Q: An arginine on a helix stands out at this site on nucleoid-associated protein A2V71_04020, from candidate phyla bacteria. How does the starting nanobody meet it?

The target sequence is: MFDKAKQLYGLQKKARAIQKELKETEVEAKAANGLVSVVFNGEQHIQEVLIDESLLKPENKRDLEKALQQCVAEAISRVQAIASEKMKAIAGDLNIPGM

The starting nanobody is: QVQLQESGGGLVQTGGSLRLSCKASGRTSSIKIMAWSRQAPGKQREFVASIELDSGITYYSGSVKGRFTVSRDNAKETVYLQMNDLKPEDSAVYYCAAAENLEVYGSLEGYEYWGRGTQVTVSS

The two are predicted to dock like this:
Amino acid sequence: MFDKAKQLYGLQKKARAIQKELKETEVEAKAANGLVSVVFNGEQHIQEVLIDESLLKPENKRDLEKALQQCVAEAISRVQAIASEKMKAIAGDLNIPGM
Amino acid sequence: QVQLQESGGGLVQTGGSLRLSCKASGRTSSIKIMAWSRQAPGKQREFVASIELDSGITYYSGSVKGRFTVSRDNAKETVYLQMNDLKPEDSAVYYCAAAENLEVYGSLEGYEYWGRGTQVTVSS
């Protein structure tokens, strides 16, 4: 009983440290030859969207939509991979199978 | 079989800028991601920034967010670190690193190749 309580406390402490680390890590993805970019932190919170002014015309609507979709998909994929790898390390460190 | 050579370090005043370069040579076609790390005296080596060479996706630590920009020139096999608004706590030896596997994800684990480092000193 006491051993399991100490393991749970250790897991909670490490989980909080990883959450702080994820919050402070940023991933930037670009599309449309650098004219569109998005920044996400490791908690999957969008931090910034940058669109070059040359794309802010009606004739560029479709290209802008595709570039944003690409940027968001790539950024989310990377931040999810970061979170997964860090949570795997926690599960391994605390010897908790299946986490 | 990959060699990394950093350049561009030096002495700069607080608020100043420096641009570091890292030239890769040798069997570079296998490299997927390059990174910058730093180590101040008495401290552990710290991840700074990295860039995926094919996709251009960049990663930044919270300590340099908004001040440093990593970029690449694949034709020159070179990665750059533009450092703006430098602070005394940025003083360190800066190391270039490279990996053949993208699973390094903004950490220093798994980097296979390392440069000799270049000193950056920020005076108050």
């Amino acid at each position: 009983m006491f051993d399991k309580a100490k393991q749970l406390y250790g897991l909670q402490k490490k989980a909080r440290a990883i959450q702080k680390e994820l919050k402070e890590t940023e991933v930037e993805a670009k599309a449309a030859n650098g004219l569109v970019s998005v920044v996400f932190n490791g908690e999957q919170h969008i931090q910034e969207v940058l669109i070059d002014e040359s794309l802010l015309k009606p004739e560029n609507k479709r290209d802008l939509e595709k570039a944003l979709q690409q940027c968001v998909a790539e950024a989310i994929s990377r931040v999810q991979a970061i979170a997964s790898e860090k949570m795997k390390a926690i599960a391994g460190d605390l010897n908790i199978p299946g986490m | 079989q990959v060699q990394l050579q950093e350049s561009g370090g030096g002495l700069v005043q607080t608020g100043g800028s420096l641009r570091l370069s890292c030239k890769a040579s040798g069997r570079t076609s296998s490299i997927k991601i390059m990174a910058w790390s730093r180590q101040a005296p008495g401290k552990q080596r710290e991840f700074v920034a990295s860039i995926e060479l094919d996709s251009g996706i960049t990663y930044y630590s919270g300590s340099v967010k908004g001040r440093f920009t990593v970029s690449r020139d694949n034709a020159k096999e070179t990665v750059y670190l533009q450092m703006n608004d430098l602070k005394p706590e940025d003083s360190a030896v800066y190391y270039c690193a490279a990996a053949e596997n993208l699973e390094v994800y903004g950490s220093l684990e798994g980097y296979e190749y390392w440069g000799r480092g270049t000193q950056v000193t920020v005076s108050s």

A: Every structure and effect on binding here is a model's prediction, with no assay behind it. With each chain numbered sequentially, not by an antibody scheme, that arginine is target R78. It forms a salt bridge with E52 in the binder's CDR2. Binder I57 lies against target A29 and R78, and binder Y59 against target V27, R78 and I82.

Binder T58, Y60 and G62 make backbone hydrogen bonds with target E28, E26 and E24, respectively. Framework K65 forms a salt bridge with target E26, and Y105 in CDR3 rests on the helix bearing the arginine.

Q: Is I57S with A99S harmful or helpful to the complex?

A: Very harmful, by prediction. Binder I57 covers target A29 and R78, while A99 in CDR3 has no steady contact. With both serines, the nanobody cannot be placed reliably. Losing isoleucine's nonpolar bulk is a plausible cause, but this candidate does not separate the changes.

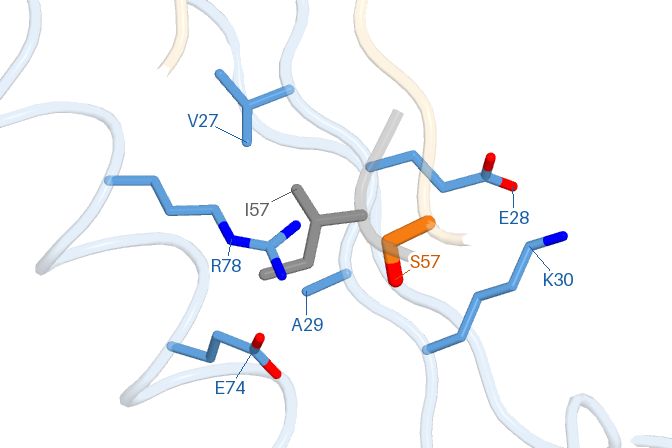
I57S near target A29, E74 and R78, with the old side chain gray, the new one orange and target residues blue. These views use one predicted model apiece and draw its polar contacts as dashes; the text follows the consensus of the predictions, so the two can differ.

Q: So if I introduce T58Y, does binding go down?

A: Yes, predicted binding drops sharply. Binder T58 pairs its backbone with target E28 and also hydrogen-bonds to that glutamate separately. With tyrosine in this sequence, no dependable complex emerges, so there are no new contacts to explain the loss.

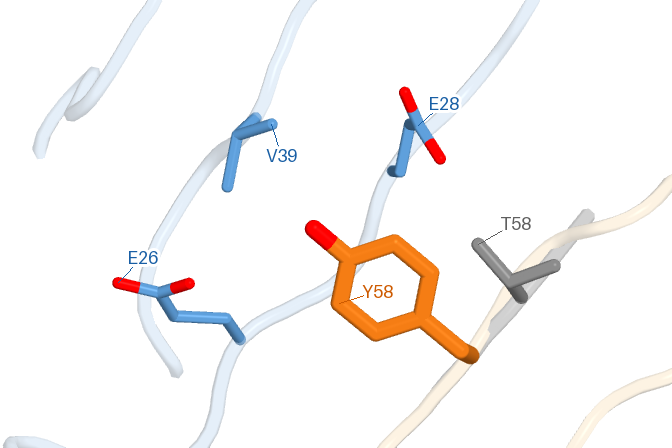
T58Y beside target E26, E28 and V39.

Q: Is Y105F an upgrade?

A: No, more of a predicted sidegrade. Removing the hydroxyl leaves the ring against target A81 and I82 but loses the contact with E85, which therefore seems to matter little.

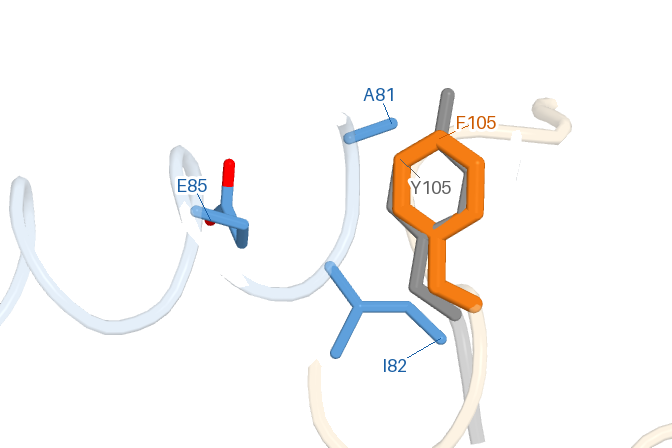
Y105F with target A81, I82 and E85.

Q: Does E52D harm or help the complex?

A: It is predicted to harm it badly, leaving the binding arrangement uncertain. Aspartate keeps the charge but is a carbon shorter, so it may fall short of the salt bridge that glutamate makes with target R78.

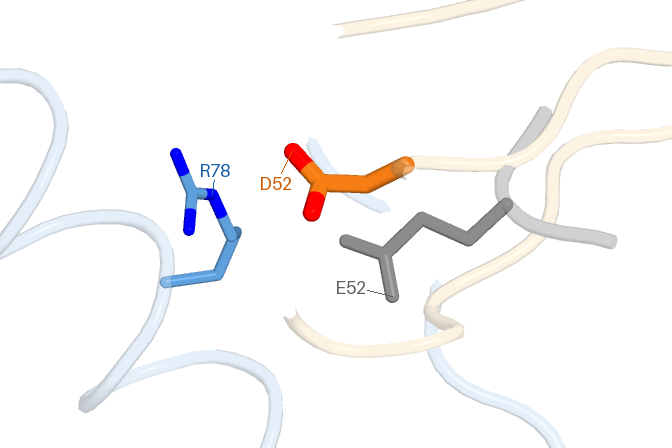
E52D with target R78.

Q: If I introduce Y105W, does binding go down?

A: No, it is expected to hold steady. Tryptophan meets target A81, I82 and E85 just as tyrosine does, so the larger ring apparently adds little. The starting design remains the baseline.

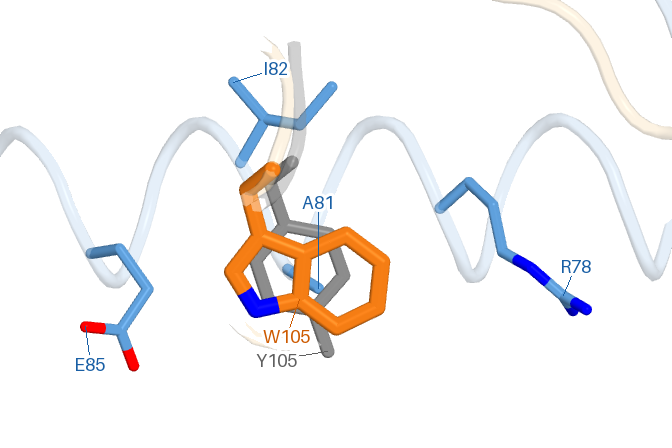
Y105W beside target R78, A81, I82 and E85.

Q: Is T58L an upgrade?

A: Yes, a predicted upgrade, and it becomes the baseline. Leucine keeps the backbone bond to target E28 and trades threonine's additional hydrogen bond for packing against that residue. Glutamate has a nonpolar stem beneath its charged tip, which may suit leucine here.

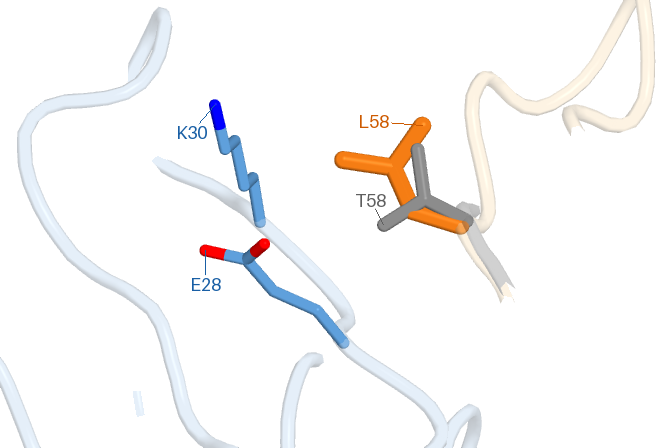
T58L with target E28 and K30.

Q: Is G56M harmful or helpful?

A: Neither; it is modelled as roughly neutral and is not kept. This CDR2 glycine has no steady target contact, and methionine only grazes target E28, probably too lightly to matter.

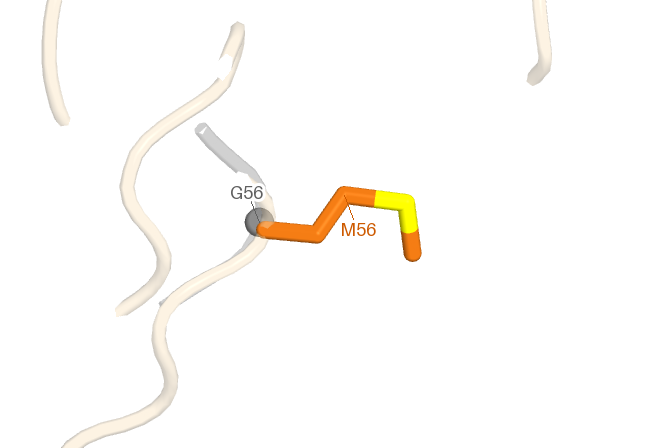
G56M, with no target residue near enough to be drawn.

Q: So with L58D, does binding go down?

A: Yes, it falls steeply in the prediction, with no trustworthy placement of the binder. Leucine lies against target E28, and aspartate there would put like charges together, a likely source of repulsion.

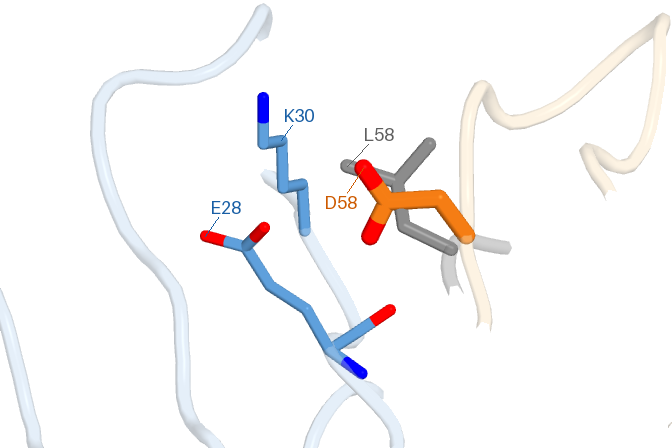
L58D beside target E28 and K30.

Q: Is I57G an upgrade?

A: No, a large predicted downgrade, and the complex is no longer well defined. Glycine removes the side chain that covers target A29 and R78, and may also loosen the backbone beside the pairing with target E28.

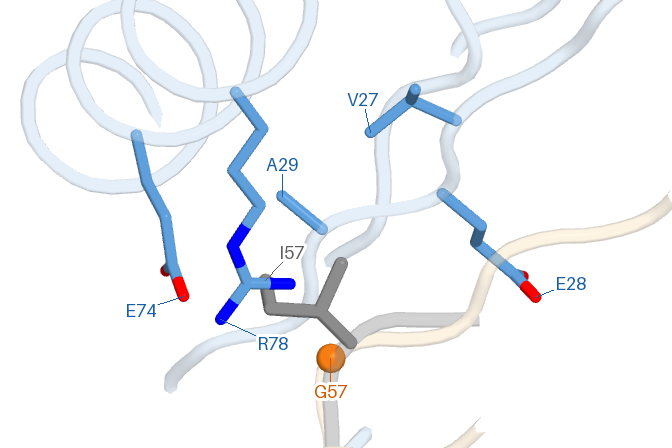
I57G among target V27, E28, A29, E74 and R78.

Q: Is G56M together with S107M harmful or helpful?

A: Helpful, by prediction, and both join the baseline. Binder M56 still only brushes target E28. In CDR3, where serine has no steady contact, M107 reaches target E21 and T25. Since G56M alone is neutral, the gain seems to need the long, flexible M107, either by itself or in concert with M56.

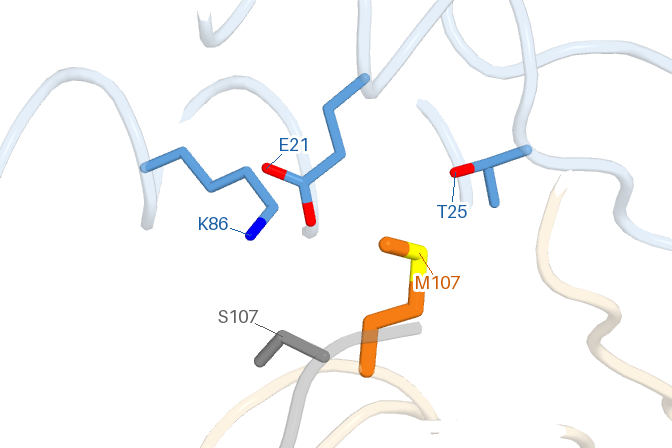
S107M with target E21, T25 and K86.

Q: If I now introduce L58Y, does binding go down?

A: No, predicted binding goes up, and this becomes the baseline. Tyrosine keeps leucine's backbone bond and packing with target E28 and extends to target K30. Binder M56 also settles against K30 and forms a backbone hydrogen bond with it, lengthening the pairing along the target strand.

The same tyrosine fares very poorly in the starting sequence. Those candidates differ only by M56 and M107, so its value apparently depends on one or both methionines.

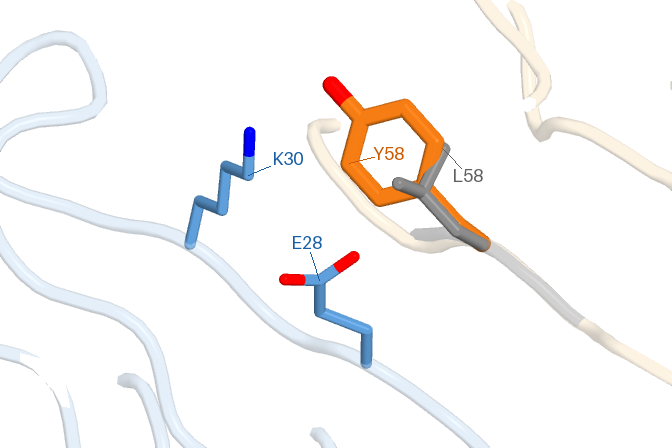
L58Y beside target E28 and K30.

Q: Is I57E with Y58G an upgrade?

A: No, a severe computed downgrade, without a reliable docking arrangement. Glutamate puts a charge where isoleucine meets target A29, R78 and, in this baseline, the acidic E74. Glycine removes the ring lying over target E28 and K30. Either change could be responsible.

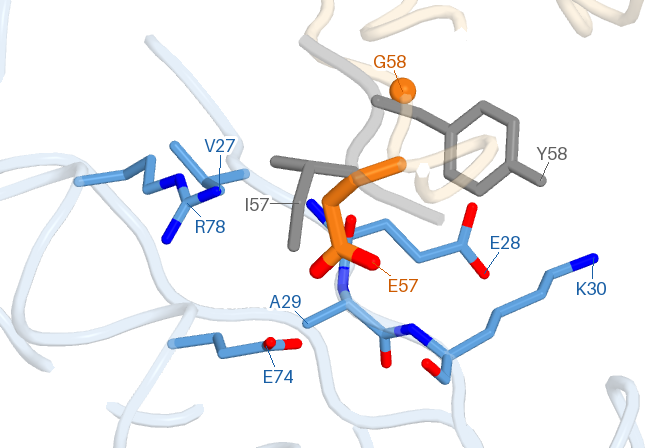
I57E and Y58G laid onto the earlier design's pose, near target E28, A29, K30, E74 and R78.

Q: Is Y59K harmful or helpful to the complex?

A: Very harmful in the model, which cannot settle on a placement. Binder Y59 spans target V27 on the strand and R78 and I82 on the helix. Lysine lacks that broad ring and would bring positive charge near the arginine, both plausible penalties.

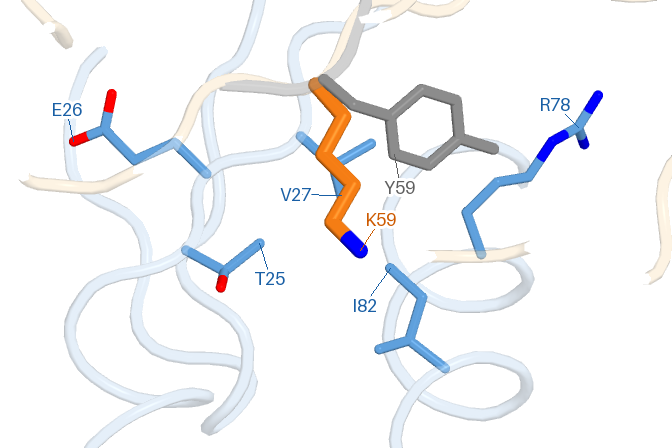
Y59K laid onto the earlier design's pose, near target V27, R78 and I82.

Q: So if I introduce Y58H, does binding go down?

A: Yes, it is predicted to drop a long way. Histidine keeps the backbone bond to target E28 and the contact with K30, but replaces packing on the glutamate with a hydrogen bond. As with threonine versus leucine, covering E28 may be worth more than an extra polar bond, though the contacts hardly explain so large a loss.

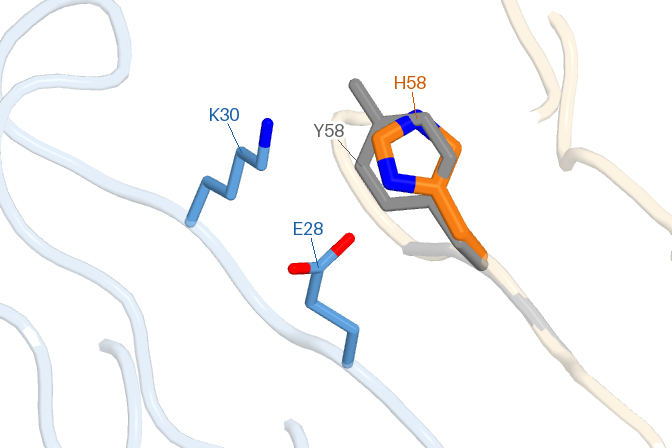
Y58H with target E28 and K30.

Q: Is Y58W an upgrade?

A: No, a predicted downgrade. Tryptophan retains tyrosine's contacts with target E28 and K30, but neighbouring binder I57 loses touch with target E74. The bulkier ring may shift the local fit.

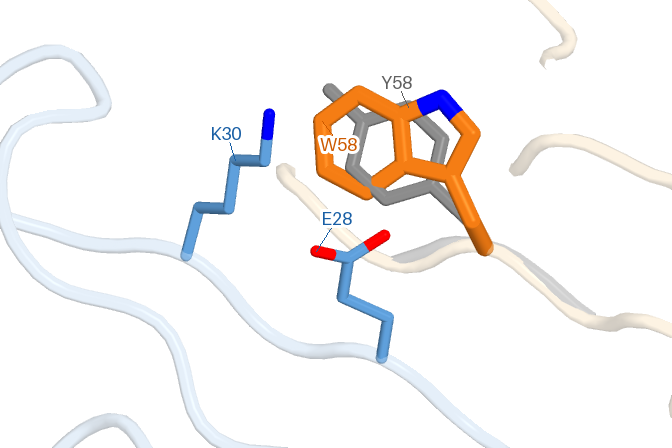
Y58W beside target E28 and K30.

Q: Is I57L with Y58H harmful or helpful?

A: Strongly harmful, by prediction, with no convincing bound arrangement. Leucine branches differently from the isoleucine lying against target A29, E74 and R78, while histidine replaces the tyrosine over target E28 and K30. Y58H is already very costly alone, so leucine's share is unknown.

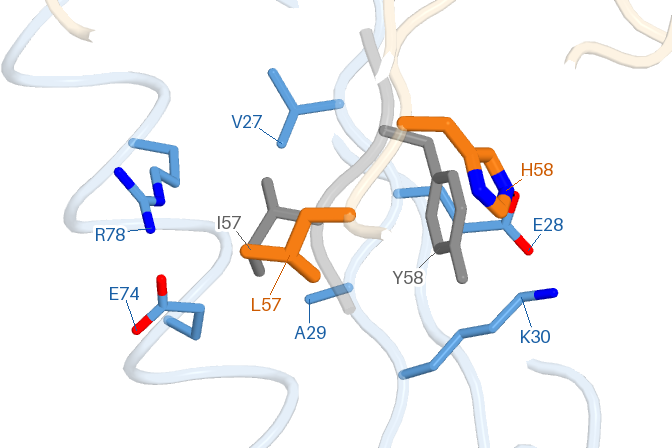
I57L and Y58H near target E28, A29, K30, E74 and R78.

Q: Which design comes out best overall?

A: The one carrying G56M, T58Y and S107M relative to the start. Its predicted binding is far better than the starting design's, and its interface is modelled with confidence.

Its sequence is: QVQLQESGGGLVQTGGSLRLSCKASGRTSSIKIMAWSRQAPGKQREFVASIELDSMIYYYSGSVKGRFTVSRDNAKETVYLQMNDLKPEDSAVYYCAAAENLEVYGMLEGYEYWGRGTQVTVSS

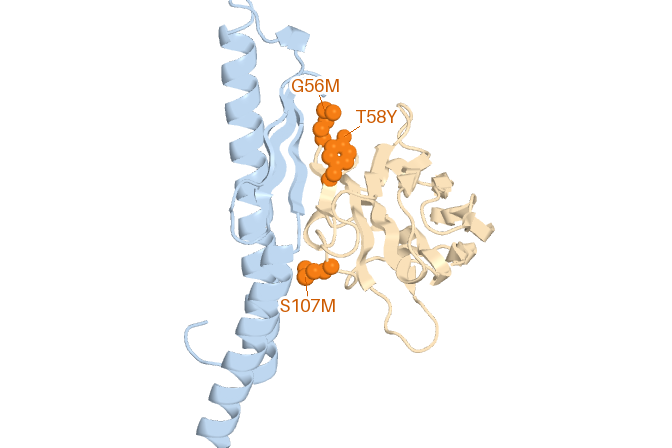
The whole final complex, target pale blue and binder pale orange, with side chains that differ from the start as orange spheres.

Q: What does this target want from a binder?

A: The predictions favor backbone pairing from binder M56, Y58, Y60 and G62 to target K30, E28, E26 and E24, with binder K65 countering the charge on E26. Around target R78, they favor a full-length glutamate at binder position 52, nonpolar isoleucine at 57 and tyrosine's ring at 59. Binder position 58 does best covering target E28, with leucine in the starting context and tyrosine once the methionines are present.

In CDR3, tyrosine, phenylalanine and tryptophan serve about equally at 105, against target A81 and I82. Methionine at 107 is favored alongside M56, though its partner varies: in the final complex it lies against target E85. Binder E103 also sits near E85, a like-charge pairing whose cost no candidate tests.

The predictions argue against shortening binder E52, stripping the side chain from 57, putting lysine at 59, or placing aspartate, histidine or, less severely, tryptophan at 58.